Student: Our target is a transcriptional regulator from Paenibacillus, possibly just one domain of it.

Target sequence: MRLSQKSLEIACSILNYQNKRGMPPTVDEIRNFVGLRNRSTVYAHLKKLKEEGVVDWVSGESRTLNVLRSDFVVSEYARLLHEKRSDYIYK

Starting nanobody: DVQLVESGGGVVQPGGSLRLSCVASGYTSSISLIGWYRQAPGKEREKVAHILLSFSLEYADSAKGRFTISRDESKNTVYLQMNSLRPEDTAAYYCRAAVWFDDDDYWGQGTLVTVSS

Co-folded model of the target and the binder:
Amino acid sequence: MRLSQKSLEIACSILNYQNKRGMPPTVDEIRNFVGLRNRSTVYAHLKKLKEEGVVDWVSGESRTLNVLRSDFVVSEYARLLHEKRSDYIYK
Amino acid sequence: DVQLVESGGGVVQPGGSLRLSCVASGYTSSISLIGWYRQAPGKEREKVAHILLSFSLEYADSAKGRFTISRDESKNTVYLQMNSLRPEDTAAYYCRAAVWFDDDDYWGQGTLVTVSS
Repeated sequence: MRLSQKSLEIACSILNYQNKRGMPPTVDEIRNFVGLRNRSTVYAHLKKLKEEGVVDWVSGESRTLNVLRSDFVVSEYARLLHEKRSDYIYK
Repeated sequence: DVQLVESGGGVVQPGGSLRLSCVASGYTSSISLIGWYRQAPGKEREKVAHILLSFSLEYADSAKGRFTISRDESKNTVYLQMNSLRPEDTAAYYCRAAVWFDDDDYWGQGTLVTVSS
């Protein structure tokens, strides 16, 4: 399974928001958090995540985002952070 | 920007304990990972323990069973409880944070831990 860095971080942010707030974020809350101008850009990432079986939601219903593969998403984000920092550590 | 300040280092005998503190300030709600690295003289900096997101704990093999990472959200502080200390734990200990959607790393200035007779 291949996900862009941005899509992966969006999925992780959904998990983090849910853990902190007890509910999923809205698309507008994601848009504001990532600093994007348009909802359509957020939906493009969410559609990619849905294609990969990572996220689902109920169309037309707010706060229904659900991360289906949370253990995978968390482990891949951990790997991303360590890979991006590995040359920094070994300098 | 995020600022990290470590404290709690010192000199301790083998078998002893220390608790390190890392106080985070600035845009702390933007932190996706926070934890500890260490660097012994003449060695490369290595992972010790992390809190990933708000809930996932990770430990290096050398730390498992002896060190515990924890967080006090009300104080924006992350702790490393180090028990059963050994001379090979002697190092500068650094707090590290990663920030959501930011390619930069944030590091503290370090706190020195010396384990010797």

Where is the site?

Tutor: It spans several helices and nearby loops, mixing hydrophobic, polar and charged side chains. Numbering is sequential along each chain, with no antibody scheme. All structures and outcomes here are computed, not measured. Each variant is compared with the template, the best design so far.

Student: Is the S29L/S56L variant predicted to hold the target more tightly?

Tutor: Seemingly yes, by a large margin, so it becomes the template. In CDR1, Ser29 has no stable contact, while Leu29 grazes target Lys20 and Phe33. CDR2 position 56 only brushes target Val74 either way. The binder repositions, its Trp100 gaining target Val34 and its Phe101 losing target Phe33. Added hydrophobic surface may help, but neither mutation can be credited alone.

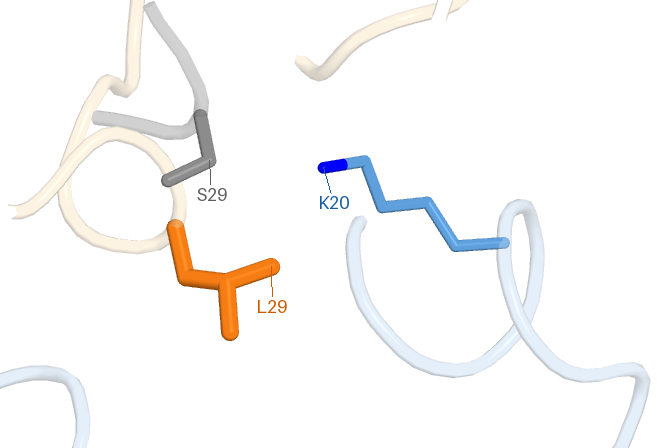
S29L near target Lys20, with the old side chain gray, the new one orange and target residues blue. In every panel, a dashed line is a polar contact in that particular model; some don't hold up in repeat predictions, and the text doesn't count them.

Student: Up, down or flat: predicted binding after F101Y/D102W?

Tutor: Far down. In CDR3, Phe101 nestles among target Lys6, Glu9, Ile10, Val34 and Leu36, its backbone hydrogen-bonding to Glu9. Tyr101 keeps only Val34, adding contact and a hydrogen bond with target Gly35. Trp102 leans on target Lys84, which Asp102 merely skims. The hydroxyl may pull the ring from its niche, though the tryptophan could also hurt.

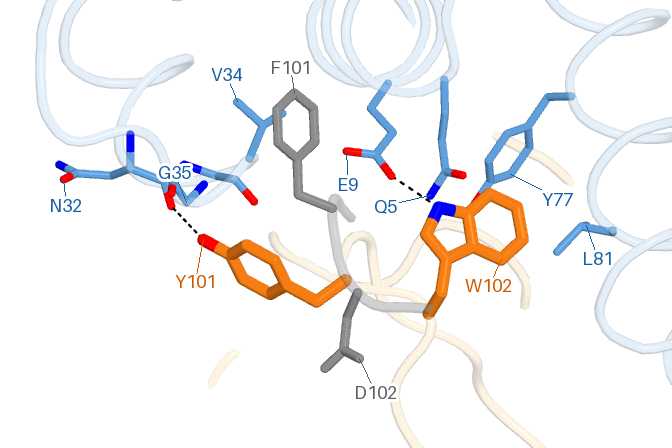
F101Y/D102W with target Glu9, Phe33, Val34 and Gly35.

Student: Would swapping the template for L53F improve our hit?

Tutor: No, a large predicted setback. Leu53 in CDR2 rests against target Cys12 and Val74. Phe53 adds target Asn16 and Tyr77, but binder Trp100 loses Asn16, and binder Glu73 loses its salt bridge to target Lys20. The ring probably crowds the site.

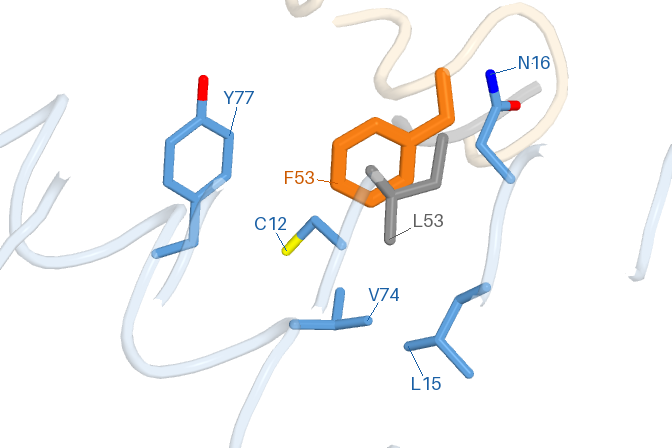
L53F with target Cys12, Asn16, Val74 and Tyr77.

Student: Say whether W100R/D105E raises predicted binding.

Tutor: It doesn't; it lowers it sharply, leaving no reliable placement. In the template's CDR3, Trp100 touches target Glu9, Cys12, Ser13, Asn16, Phe33, Val34 and Tyr77, while Asp105 forms a salt bridge with target Arg85. Glutamate keeps that charge, so I suspect the arginine, but this pair cannot show it.

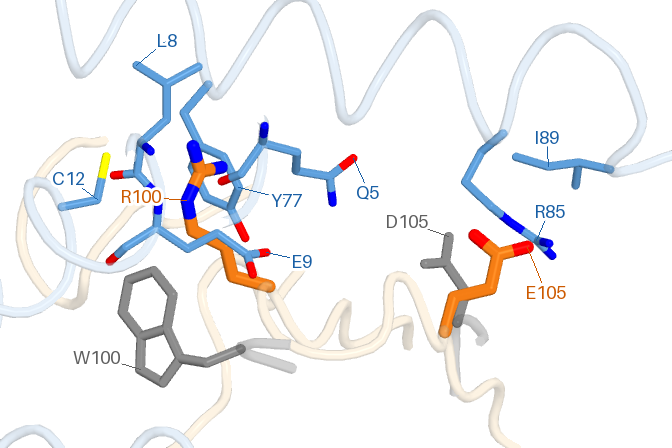
W100R/D105E laid onto the earlier pose, with target Glu9, Cys12, Tyr77 and Arg85.

Student: Does the S32N variant bind more tightly or more loosely than the template?

Tutor: More loosely, in the prediction. In CDR1, serine and asparagine both touch and hydrogen-bond to target Tyr77. Binder Asp103 gains a salt bridge to target Lys6, while binder Glu73 loses its bridge to Lys20. Local contacts don't explain the drop; perhaps the longer side chain nudges the binder.

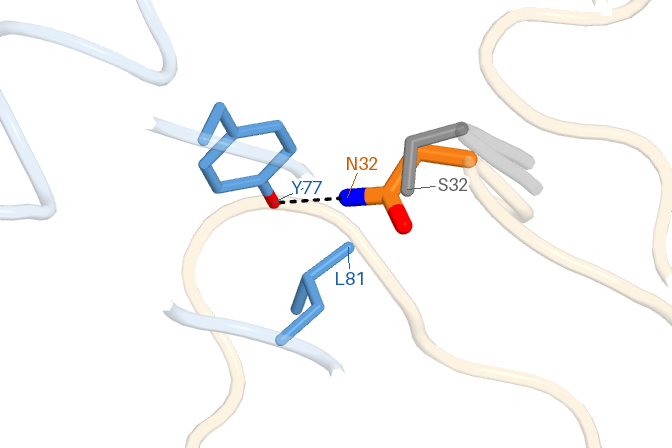
S32N with target Tyr77 and Leu81.

Student: Is the F55Q/D103Y variant an improvement?

Tutor: No, a big predicted step backward, with no trustworthy binding geometry. In the template, CDR2's Phe55 lies against target Asn19, and CDR3's Asp103 just reaches target Lys84. Losing the ring, losing the charge or adding tyrosine's bulk could each be responsible.

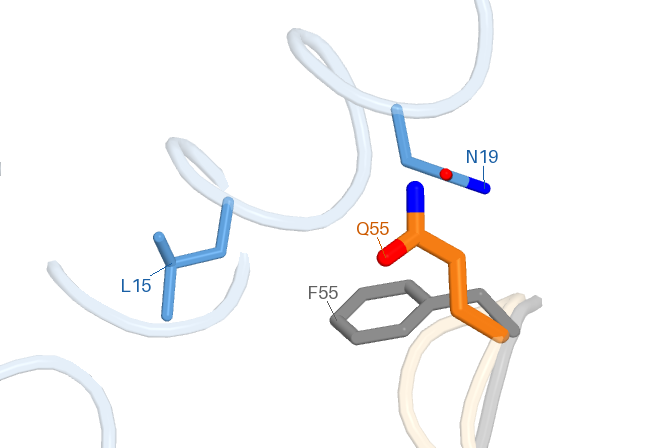
F55Q laid onto the earlier pose, with target Leu15 and Asn19.

Student: Does W100R alone grip more tightly?

Tutor: Seemingly not; the predicted grip loosens greatly, and the binder cannot be placed with confidence. So arginine is damaging without D105E. A flexible, charged chain probably cannot replace a broad ring against target Cys12, Val34 and Tyr77, even with Glu9 nearby.

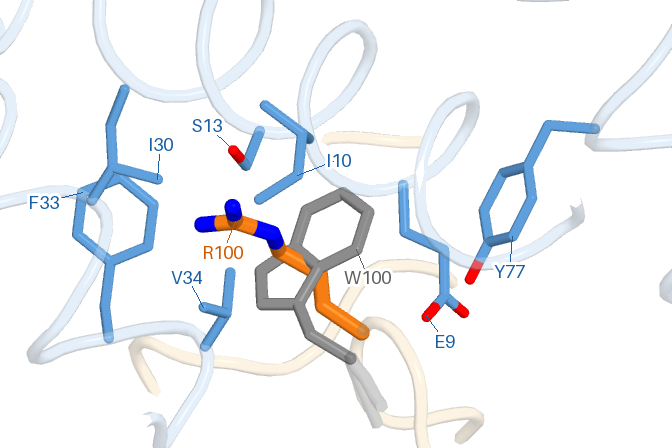
W100R laid onto the earlier pose, with target Glu9, Phe33, Val34 and Tyr77.

Student: Where does predicted binding go after F55G?

Tutor: Steeply down, with no dependable docking. Glycine removes the ring that covers target Asn19 and makes the backbone more flexible. Together with the glutamine variant, this suggests Phe55 matters beyond its modest contact, perhaps by shaping CDR2.

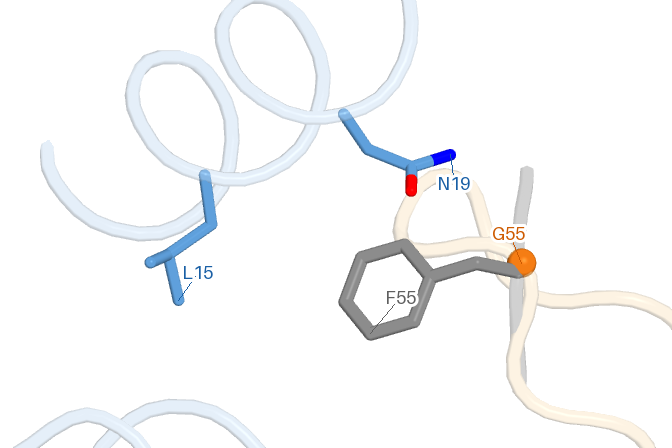
F55G laid onto the earlier pose, with target Leu15 and Asn19.

Student: Would switching to W100F improve our hit?

Tutor: Yes, a large predicted improvement, and it becomes the template. Phe100 keeps all of tryptophan's target partners except Phe33. Binder Leu29 gains a backbone hydrogen bond to target Asn16, although binder Leu53 loses target Val74 and binder Asp105 loses its salt bridge. I infer that a compact, nonpolar ring seats better here.

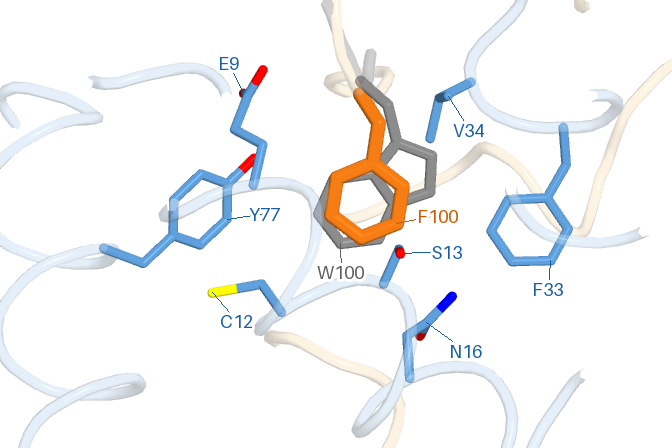
W100F with target Glu9, Cys12, Ser13, Asn16 and Tyr77.

Student: Tell me whether S32Y/L56P raises binding.

Tutor: It doesn't; predicted binding falls heavily. Tyr32 still touches target Tyr77 and reaches Leu81, but trades serine's hydrogen bond to Tyr77 for one to target Arg85. Pro56 gives up leucine's faint contact with target Val74. The binder moves, its Leu33 leaving target Leu81 and its Leu52 leaving Tyr77. Tyrosine's bulk or proline's rigidity could be the cause.

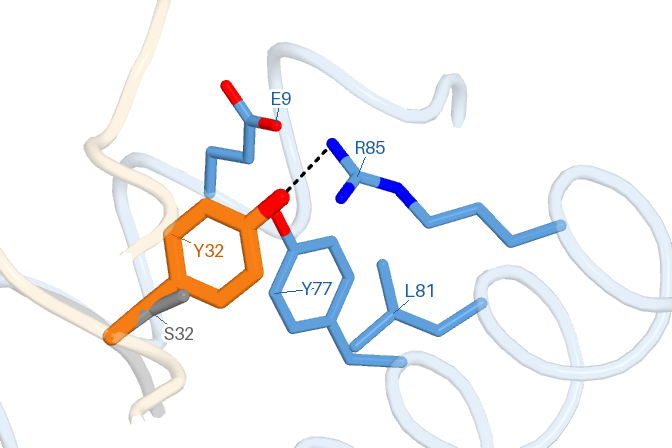
S32Y with target Tyr77, Leu81 and Arg85.

Student: Is the L53Y/D103S variant tighter or looser than the template?

Tutor: Much looser, by prediction, with no credible arrangement. The template's Leu53 fits against target Cys12 and Tyr77, its backbone hydrogen-bonding to Asn19, while its Asp103 only skims target Gln5. Crowding by tyrosine would echo L53F, though the lost aspartate may contribute.

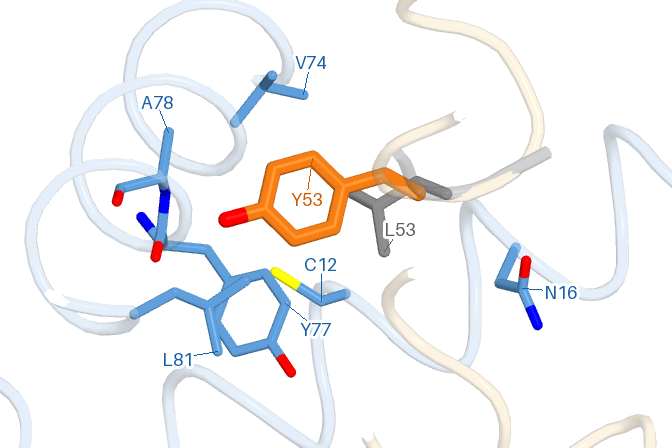
L53Y laid onto the earlier pose, with target Cys12, Asn16, Val74 and Tyr77.

Student: Does the L57S variant improve on the template?

Tutor: No, it is a major predicted step backward, and its placement is uncertain. Leu57 in CDR2 has no lasting target contact, so contacts cannot explain this. It may support the loop's shape.

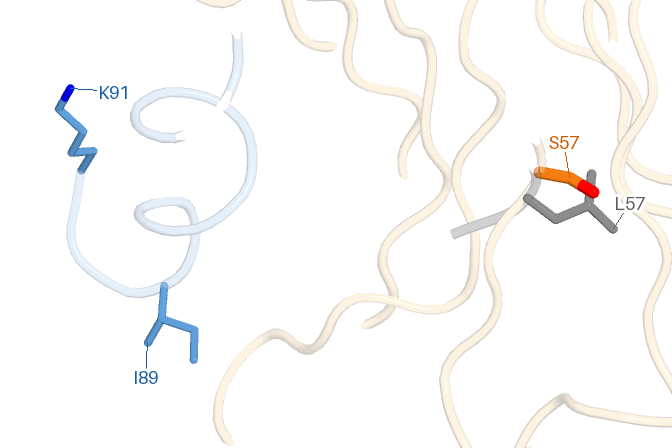
L57S with target Ile89 and Lys91.

Student: Does the L33F/V99A variant hold on more tightly?

Tutor: Seemingly yes, a clear predicted gain, making it the template. In CDR1, binder Phe33 keeps leucine's contact with target Leu81 and adds Tyr88. CDR3 position 99 has no steady contact either way. The binder resettles, its framework Tyr37 and Lys47 hydrogen-bonding to the backbone of target Asp87 and Tyr88, respectively. Binder Leu29 gains target Arg21 but loses its bond to Asn16. The ring plausibly helps engage the target's tail, though V99A may share the credit.

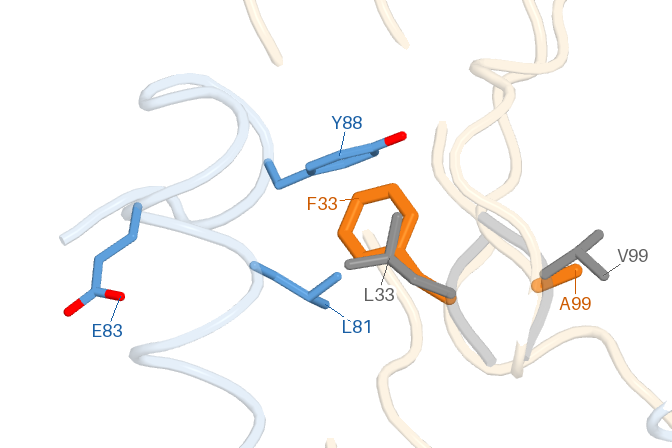
L33F/V99A with target Leu81 and Tyr88.

Student: Up, down or flat after L52Y/L53I?

Tutor: Far down, as modelled. In CDR2, Tyr52 meets target Leu81, whereas Leu52 meets Tyr77. Ile53 keeps target Cys12, Val74 and Tyr77 but loses the backbone hydrogen bond to Asn19. Binder Phe33 and Tyr37 also lose their holds on target Tyr88 and Asp87. Extra bulk or altered branching may unseat the loop.

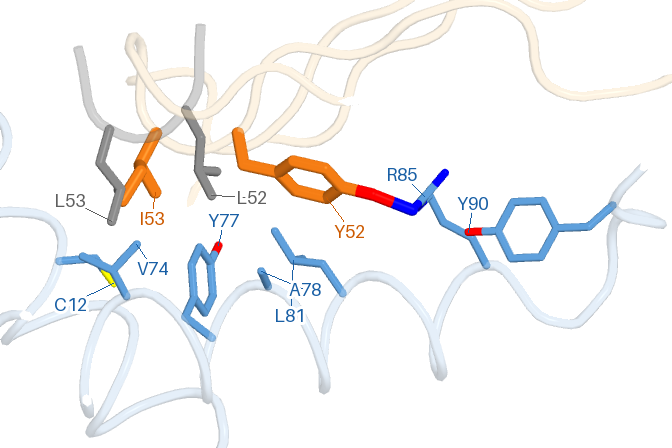
L52Y/L53I with target Cys12, Val74, Tyr77 and Leu81.

Student: Would adopting L56I/F100Y improve our hit?

Tutor: No, a large predicted setback. Ile56 meets target Val74 more fully than leucine does. Tyr100 hydrogen-bonds to target Asn16 and reaches target Phe33 but leaves Tyr77, which binder Ser32 also stops resting against. The hydroxyl may redirect the ring, although its effect isn't isolated.

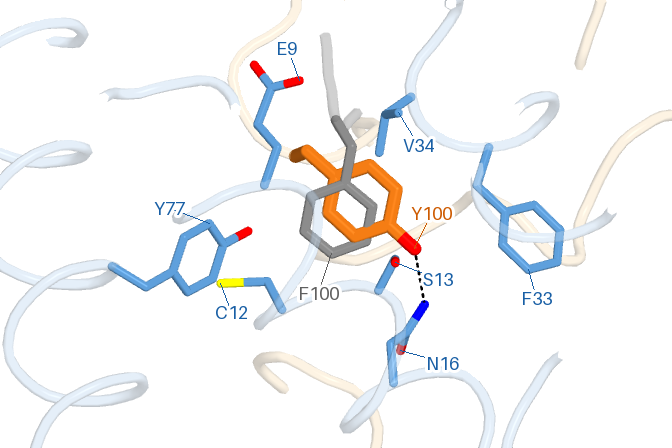
F100Y with target Glu9, Asn16, Phe33 and Tyr77.

Student: Say whether S30P/S32P raises binding.

Tutor: It doesn't; predicted binding drops greatly, with no convincing placement. In the template, Ser30 brushes target Phe33 and Ser32 hydrogen-bonds to target Tyr77. Proline lacks serine's hydroxyl, and two prolines may distort CDR1.

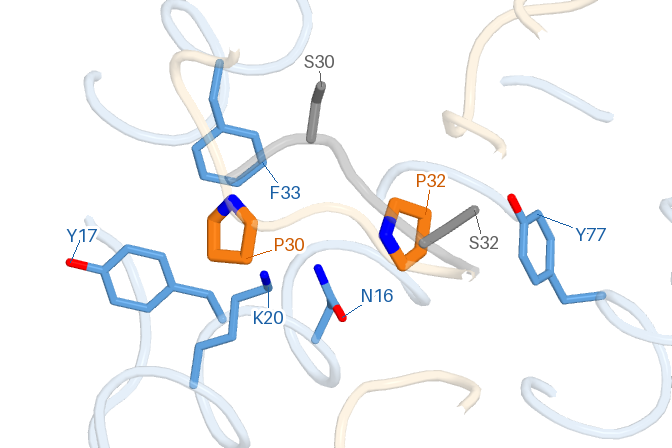
S30P/S32P laid onto the earlier pose, with target Phe33 and Tyr77.

Student: Which design comes out best overall?

Tutor: The one carrying S29L/L33F/S56L/V99A/W100F. It is predicted to bind far better than the start, with a confidently modelled interface.

Final sequence: DVQLVESGGGVVQPGGSLRLSCVASGYTLSISFIGWYRQAPGKEREKVAHILLSFLLEYADSAKGRFTISRDESKNTVYLQMNSLRPEDTAAYYCRAAAFFDDDDYWGQGTLVTVSS

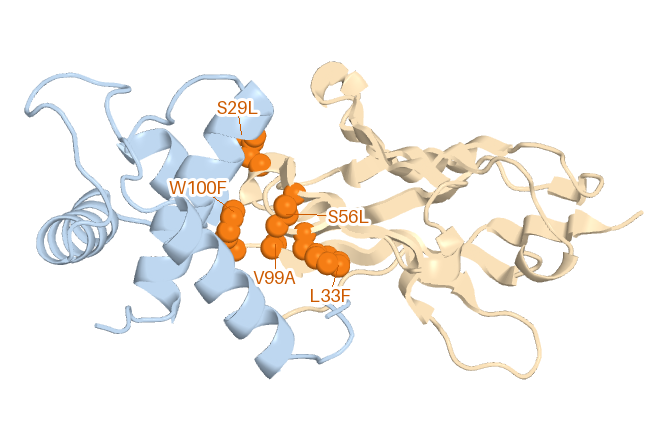
The final complex, with the target pale blue, the binder pale orange and side chains changed from the start as orange spheres.

Student: So what does this target want from a binder?

Tutor: The predictions favor nonpolar side chains of the right size. In CDR3, that means Phe100 against target Cys12, Ser13 and Tyr77, and Phe101 against target Ile10, Val34 and Leu36. In CDR2, they favor Leu52 and Leu53 around target Tyr77, Phe55 by target Asn19, and Leu57, perhaps for support. In CDR1, small Ser32 hydrogen-bonds to target Tyr77. Binder Leu29 meets target Tyr17, Arg21 and Phe33, and binder Phe33 meets target Leu81 and Tyr88, though each arrives with another mutation. Binder Glu73, Asp103 and Asp105 supply salt bridges to target Lys20, Lys84 and Arg85.

The predictions argue against arginine at binder position 100, rings at 53, enlarging 32, and stripping the hydrophobic side chains from 55 or 57. Tyrosine at 100 or 101 and loop prolines also look unfavorable, though they appear only in paired mutations.